Side-chain edits in a nanobody against a TonB C-terminal domain-containing protein

The target was a TonB C-terminal domain-containing protein from Flavobacterium.

Target sequence: MKKLIALLLLFYATGAFSQSVATDVDNTIYDISVLDVKPSFSEGQEKLNFYINENGFAAQPKEKRNAKCFALFVVEKDGSLTDIKILGKSKVDARKSEGLIAMLQSLPKWNPGKRNGQQVRVLYVLPLGN

Starting nanobody, numbered sequentially along the chain: EVQLVESGGGLVQPGGSLRLSCAASGRTSDIFAMAWFRQAPGQEREFVAGIIVVVGITLYADSVRGRFTNSRDNSKNTLYLQMNSLRAEDTAVYYCAAQTSASLYSLRDEEAYDYWGQGTLVTVSS

In silico complex, binder last:
């Protein structure tokens, strides 16, 4: 009785552990080049550009290679944004960076990206201009 | 400037494992992303795995996802590629690359990478 119960518990724990390990696949972050559906701001690109401009950054520089900095973040499966960073080739004003991060965190949830019909975590990159 | 030196290549049987290393030196604070590319004889160079240094986010080619693990030791400026369950089609010269440009849309494109190592050969055969 005790040995059979112990074996059943180990079997269930092993099965549950295998199921828990399988959920680590959900941590995969994809880039936009491999998606069926790209993430997008729920209120549209024009509105997003307006908010970026209000925080002292130029949205969508004419030539991406001329971007002086960029915003980088993860669009989660539920459309929330995490790990928001503002990175630059040269010094970026800390106050402007903090303002942009706070604005991005305050936005409505994004439309998440999809791959093979499933919502996925996506690395999103916004090049920012002069 | 950035200098990259790969090591850890060799001969291994199918199903085996290898760990590649890429030591970065020079102006390593300018590195935004690092990646592994590979080129089999007579083939185009292809993306294998990449990492965005400041946030630790790792990207993989579909052909290696679940078998290869990309990781970085920030204290040593060294990128690692743990390759498990190796197959004959994994035979290639593996190159380490570093990006200091601002283009993340091209992490899978070799043109986005400013600095390259000399490569290390991985041979998977019985």
């Amino acid at each position: 009785m005790k040995k059979l119960i112990a074996l059943l518990l180990l079997f269930y724990a092993t099965g549950a552990f295998s199921q828990s390990v399988a959920t680590d696949v959900d941590n995969t972050i994809y880039d936009i080049s491999v998606l069926d559906v790209k993430p997008s701001f729920s209120e549209g690109q024009e509105k997003l550009n307006f908010y970026i401009n209000e925080n002292g950054f130029a949205a969508q520089p004419k030539e991406k290679r001329n971007a002086k900095c960029f915003a980088l973040f993860v669009v989660e499966k539920d459309g929330s944004l995490t790990d928001i960073k503002i990175l630059g080739k040269s010094k970026v004003d800390a106050r402007k960076s903090e303002g942009l991060i706070a604005m991005l965190q305050s936005l409505p949830k994004w439309n998440p990206g999809k791959r093979n019909g499933q919502q996925v975590r996506v690395l999103y990159v916004l090049p920012l201009g002069n | 400037e950035v200098q990259l030196v790969e090591s850890g290549g060799g001969l291994v049987q199918p199903g085996g494992s290898l760990r590649l290393s890429c030591a970065a030196s020079g102006r390593t604070s300018d590195i935004f992303a690092m990646a592994w590319f590979r080129q089999a004889p007579g083939q185009e160079r292809e993306f294998v795995a990449g990492i965005i240094v400041v946030v630790g986010i790792t990207l993989y080619a579909d052909s290696v996802r679940g078998r290869f693990t990309n990781s970085r030791d920030n204290s040593k400026n060294t990128l690692y590629l743990q390759m498990n369950s190796l197959r004959a089609e994994d035979t290639a010269v593996y190159y380490c690359a570093a990006q200091t440009s601002a283009s993340l849309y091209s992490l899978r494109d070799e043109e986005a990478y400013d600095y390259w190592g000399q490569g290390t050969l991985v041979t998977v055969s019985s």

Every structure, and every verdict on binding, was computed rather than measured.

1. V55T+A102V changed the binder's Val55 in CDR2, which lay against target Lys85, and Ala102 in CDR3, which touched target Phe70. Relative to the starting design, the pair made a better predicted binder, and it became the working design. Both new residues kept the same partners. Valine may have covered the aromatic ring more fully, and threonine may have suited the polar lysine, but neither edit was tested alone.

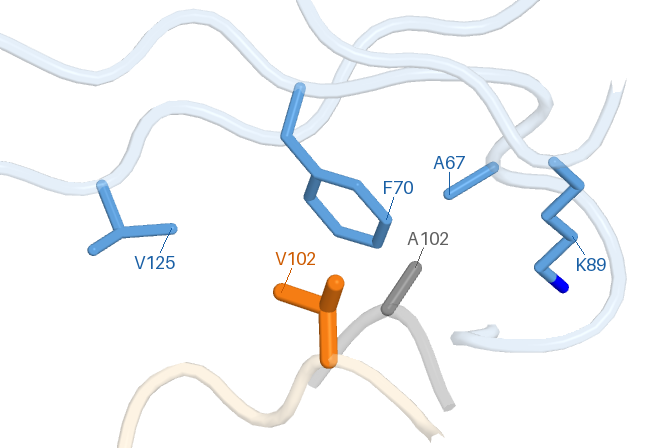
A102V near target Ala67, Phe70, Lys89 and Val125, with the old side chain gray, the new one orange and target residues blue. Each close-up shows one of several predicted models, with close polar atoms joined by dashes; the discussion ignores those that don't recur across predictions.

2. I52P replaced a CDR2 isoleucine resting on target Leu72 and Leu123. The edit weakened the predicted association relative to the working design and was dropped. Pro52 reached only Leu72, while binder Phe32 left that residue for target Gly88 and Lys89. Proline's shorter reach and constrained backbone probably disturbed the fit against these leucines.

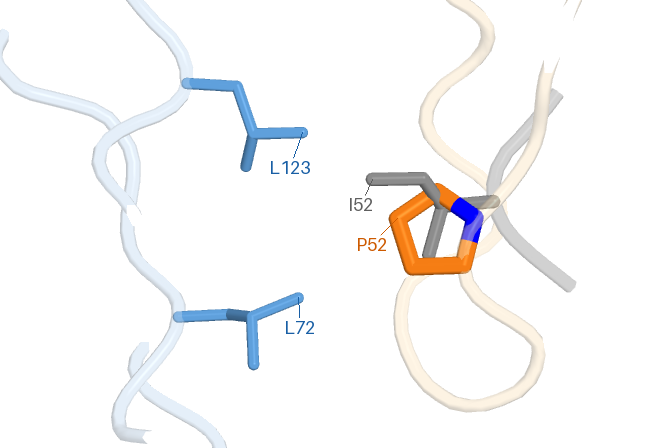
I52P beside target Leu72 and Leu123.

3. I52D+Y105V altered the same isoleucine and CDR3 Tyr105, which leaned on target Lys64. Checked in silico, the pair looked like a large downgrade and was discarded. No reliable bound arrangement emerged. Placing a charge among leucines was plausibly costly, although removing the tyrosine ring could also have mattered.

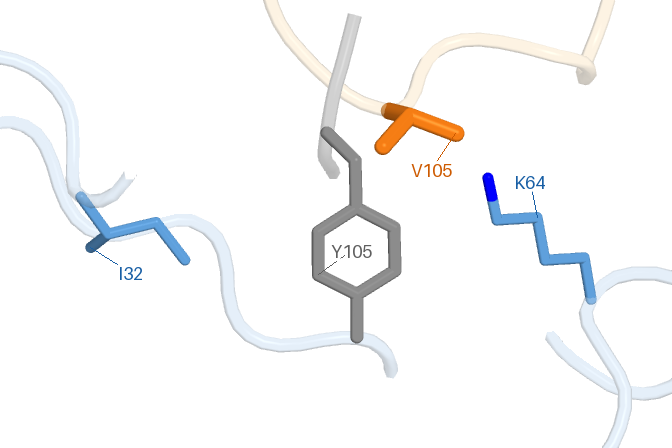
Y105V, overlaid on the earlier design's pose, near target Ile32 and Lys64.

4. F32M+I57F changed CDR1 Phe32, which touched target Leu72 and Leu87, and CDR2 Ile57, which nestled among target Ile29, Val74 and Leu123. With these edits, the binder was predicted to bind much less tightly, and neither was kept. Its placement on the target was uncertain. Both replacements were hydrophobic, suggesting that shape mattered at one or both sites.

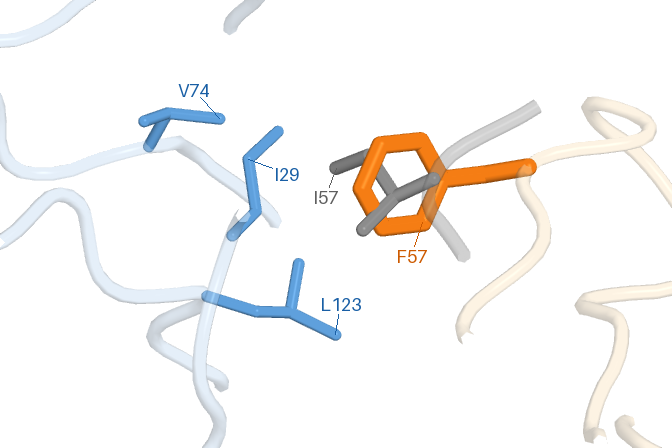
I57F among target Ile29, Val74 and Leu123.

5. V54I+L107I enlarged CDR2 Val54, which met target Leu87, and reshaped CDR3 Leu107, which had no consistent partner. What the pair produced was weaker computed binding, so the working design stood. The complex could not be modelled with confidence, leaving no contacts to explain why such conservative edits hurt.

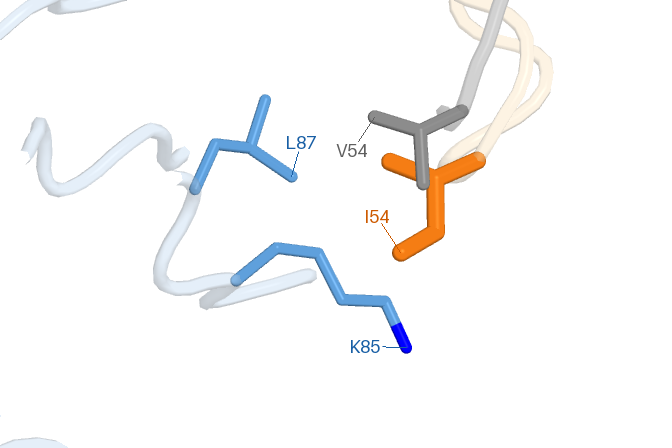
V54I next to target Lys85 and Leu87.

6. F32L+I57V put smaller side chains at binder Phe32, on target Leu72 and Leu87, and binder Ile57, on target Ile29, Val74 and Leu123. Relative to the working design, this made a far poorer predicted binder, which was set aside. No dependable pose was found. The trimmed side chains may have left hydrophobic surface uncovered, but their effects could not be separated.

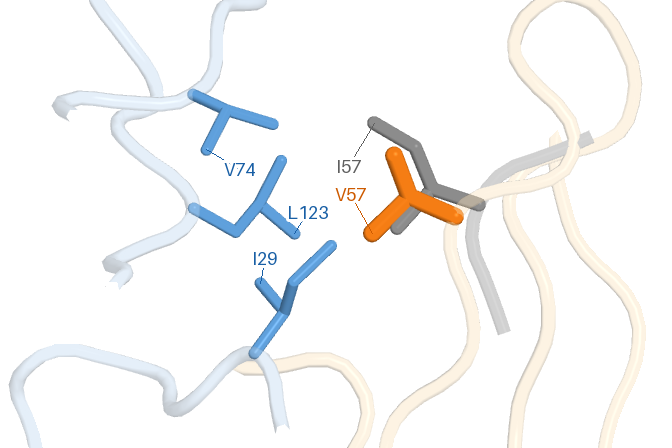
I57V among target Ile29, Val74 and Leu123.

7. R108F replaced a CDR3 arginine that lay against target Asp31 and Val34 and formed a salt bridge with the aspartate. The edit did not appreciably alter the predicted association and was not adopted. Phe108 touched both residues without the bridge, and binder Leu59 lost contact with target Asp31. The charge pair was apparently dispensable, as salt bridges competing with water often are.

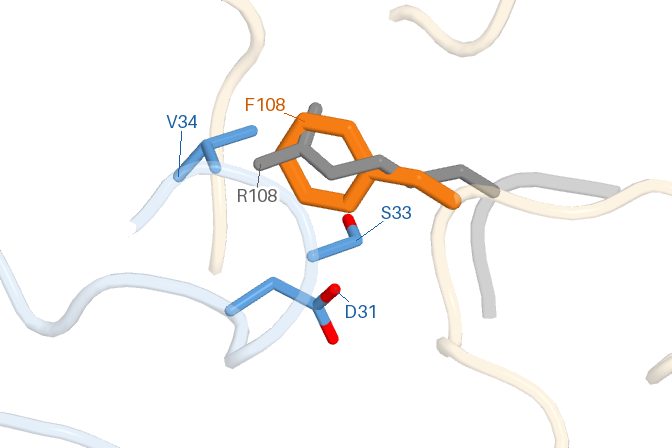
R108F beside target Asp31, Ser33 and Val34.

8. I52W+L104I changed binder Ile52, on target Leu72 and Leu123, and CDR3 Leu104, on target Val125. In silico this looked like a severe downgrade, and it was rejected. The binder had no well-defined placement. Tryptophan may have been too bulky for the site, though the altered branching at 104 could have contributed.

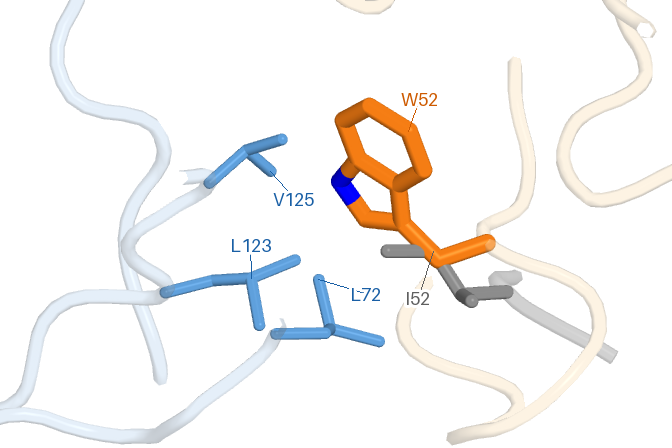
I52W near target Leu72, Leu123 and Val125.

9. I52Y+L104F put aromatic rings at those same positions, facing the two target leucines and Val125. With them, the binder was expected to bind far less tightly, and the working design remained. Again no trustworthy pose emerged. Crowding at either position was a possible cause.

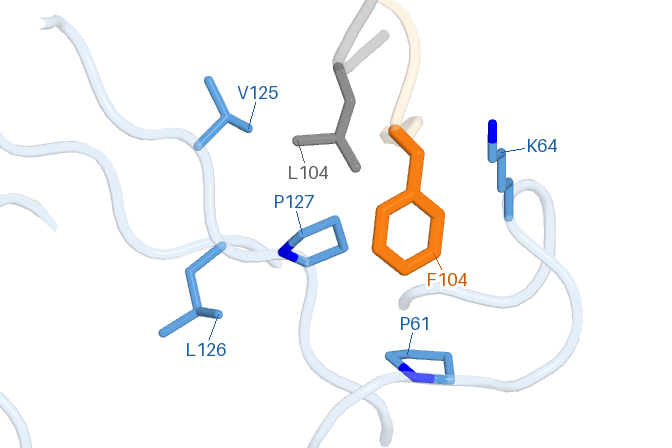
L104F near target Pro61, Lys64, Val125, Leu126 and Pro127.

10. V102I+R108A lengthened binder Val102, on target Phe70, and removed the arginine that met target Asp31 and Val34. The result was essentially unaltered predicted binding, and neither edit was retained. Ile102 stayed on Phe70, while Ala108 only grazed target Asp31 and Ser33. Binder Leu107 gained a backbone hydrogen bond to Asp31, and binder Ile52 lost target Leu72. Gains and losses may have cancelled.

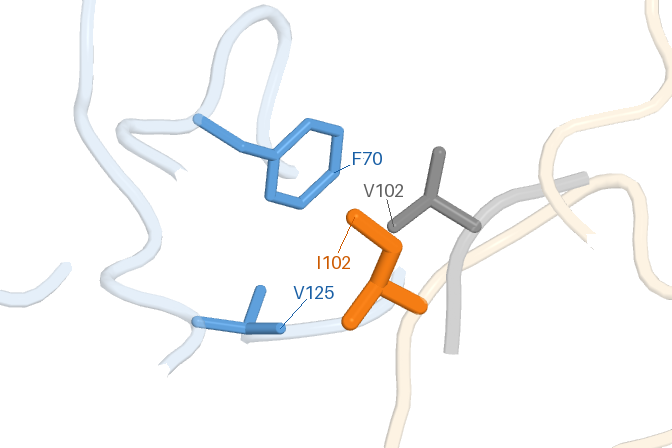
V102I beside target Phe70 and Val125.

11. L104P replaced the CDR3 leucine that touched target Val125. It made a better predicted binder and entered the working design. Pro104 contacted target Phe70, Leu72 and Val125. Binder Tyr105 also reached Phe70, and binder Arg108 hydrogen-bonded to target Ser33, although binder Phe32 and Ile52 lost Leu72, and Ile52 also left target Leu123. Proline may have held CDR3 in a shape suited to these hydrophobic strands.

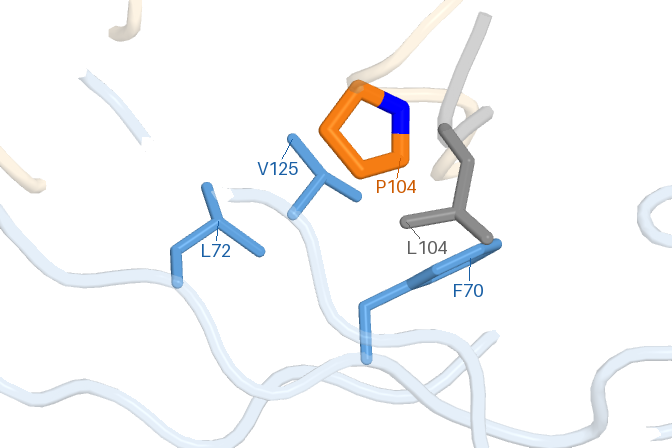
L104P, with the old binder overlaid on the new pose, beside target Phe70, Leu72 and Val125.

12. Q99R+L107F+R108F changed three CDR3 residues. Gln99 had no stable partner, Leu107 brushed target Leu123, and Arg108 made a salt bridge to target Asp31 and a hydrogen bond to Ser33. Together the edits greatly strengthened the predicted association and were carried forward. Arg99 still lacked a partner. Phe107 covered target Leu123 and Val125 and hydrogen-bonded through its backbone to Asp31, while Phe108 lay on target Asp31 and Val34. Binder Ile52 and Leu59 gained hydrophobic contacts as Pro104 lost some. Since R108F alone had been neutral, the ring at 107 was a plausible contributor, but no variant isolated it.

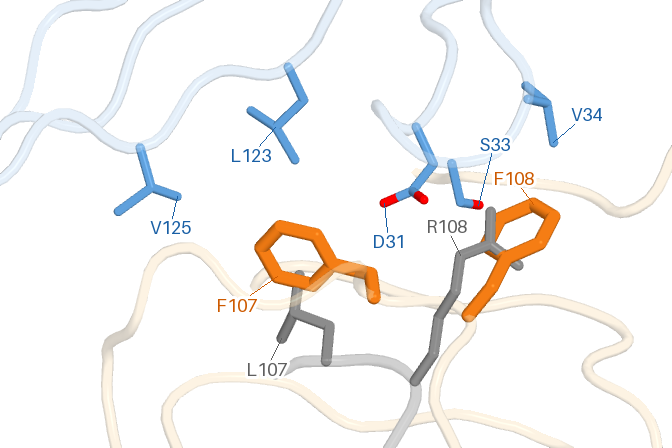
L107F+R108F near target Asp31, Ser33, Val34, Leu123 and Val125.

13. S106Y+F108R replaced CDR3 Ser106, which hydrogen-bonded to target Asp31 and Ser33, and binder Phe108, on target Asp31 and Val34. Checked computationally, the pair looked like a major downgrade and was dropped. Arg108 recovered its salt bridge, but Tyr106 found no lasting contact, and binder Ile57 and Leu59 left target Leu123. Arginine and phenylalanine had earlier been interchangeable at 108, so losing the serine's hydrogen bonds seemed the likelier cause, though unproven.

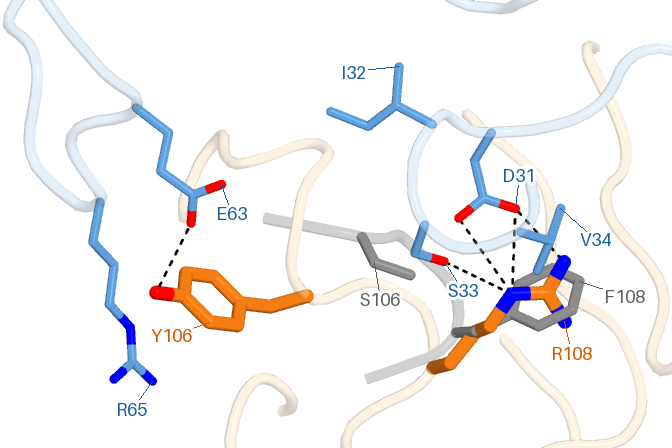
S106Y+F108R near target Asp31, Ile32, Ser33 and Val34.

14. S103E changed a CDR3 serine that only skimmed target Phe70 and Val125. With it, the modelled binder appeared to bind about as tightly, and the working design was unchanged. Glu103 lay against target Arg65 and Phe70 and hydrogen-bonded to the backbone of target Asn66 and Ala67, while binder Phe107 lost Val125. That loss, or the cost of stripping water from glutamate, may have offset the new contacts.

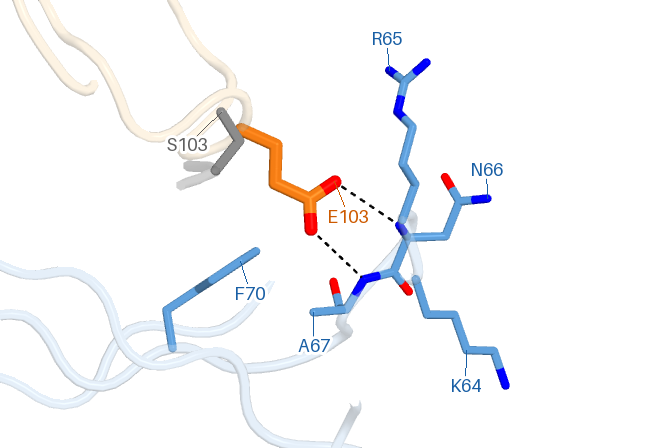
S103E beside target Lys64, Arg65, Asn66, Ala67 and Phe70.

15. T55F enlarged the CDR2 threonine resting on target Lys85. What it produced was much weaker predicted binding, so threonine stayed. Phe55 kept Lys85 and reached target Leu72 and Leu123, but binder Ile57 lost Leu123. The ring probably intruded on its neighbour's packing, despite touching more of the target itself.

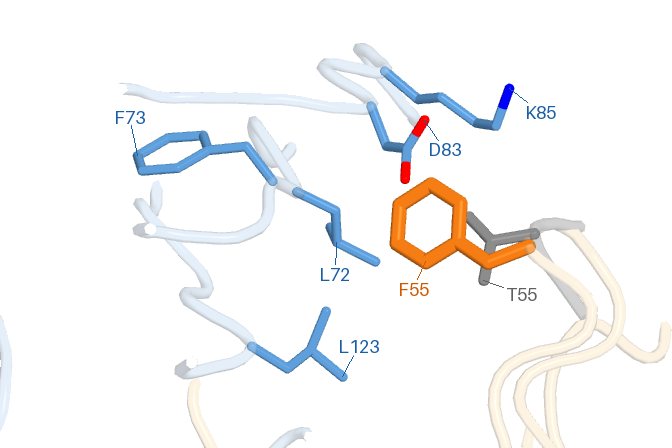
T55F near target Leu72, Phe73, Asp83, Lys85 and Leu123.

16. T100V+S101V replaced two small polar CDR3 residues, neither in regular contact with the target. The pair made a better predicted binder and joined the working design. Neither valine gained a steady partner, so contacts did not explain the result. An effect on loop shape was possible.

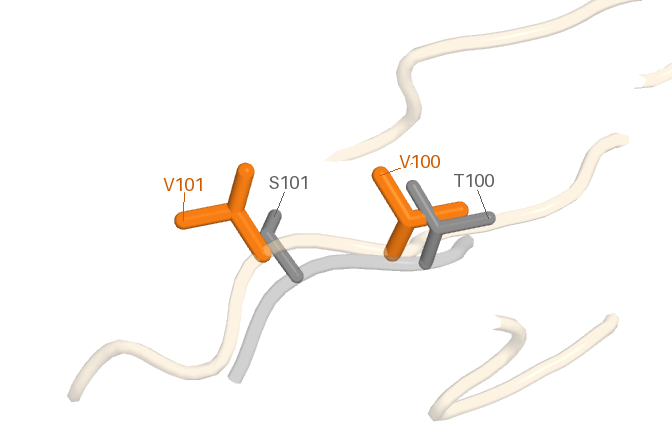
T100V+S101V, with no target residue close enough to draw.

17. F32E+L59I changed binder Phe32, on target Leu87, and framework Leu59, on target Ile29 and Leu123. The edits sharply weakened the predicted association and were discarded. Glu32 scarcely reached target Leu87 and Gly88, whereas Ile59 kept both partners and added target Tyr30. Binder Phe107 lost target Val125. A carboxylate was probably a poor substitute for a ring against leucine, though L59I could have shared the blame.

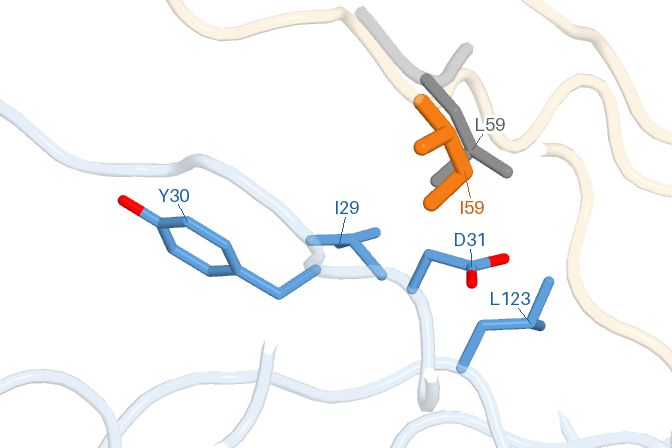
L59I beside target Ile29, Tyr30, Asp31 and Leu123.

The best design came from trial 16, carried V55T+Q99R+T100V+S101V+A102V+L104P+L107F+R108F, and was predicted to bind far better than the start, with a confidently modelled interface.

Final sequence: EVQLVESGGGLVQPGGSLRLSCAASGRTSDIFAMAWFRQAPGQEREFVAGIIVVTGITLYADSVRGRFTNSRDNSKNTLYLQMNSLRAEDTAVYYCAARVVVSPYSFFDEEAYDYWGQGTLVTVSS

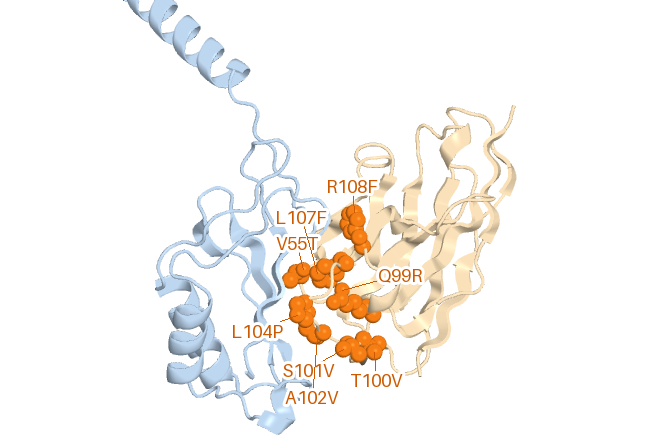
The final complex, with the target pale blue, the binder pale orange and side chains differing from the start as orange spheres.

The predictions favored well-fitted hydrophobic cover for the target's strands. Binder Ile52, Ile57, Leu59 and Phe107 gathered around target Leu123, with Ile57 and Leu59 also on target Ile29 and Phe107 on target Val125. Binder Phe32 and Val102 covered target Leu87, Val102 also met target Phe70, and the small binder Thr55 sat against target Lys85. Within CDR3, proline was favored at 104, as was the valine pair at 100 and 101.

At the target's Asp31 loop, the favored design offered hydrogen bonds from Ser106 and the Phe107 backbone, while binder position 108 appeared tolerant and did not need a charge. Framework Asp62 formed a salt bridge with target Arg115, though its value went untested. The predictions disfavored proline at binder position 52 and phenylalanine at 55. On the less certain evidence of paired edits, they also argued against charge or aromatic bulk at 52, a large residue at 106, and replacing Phe32 or Ile57.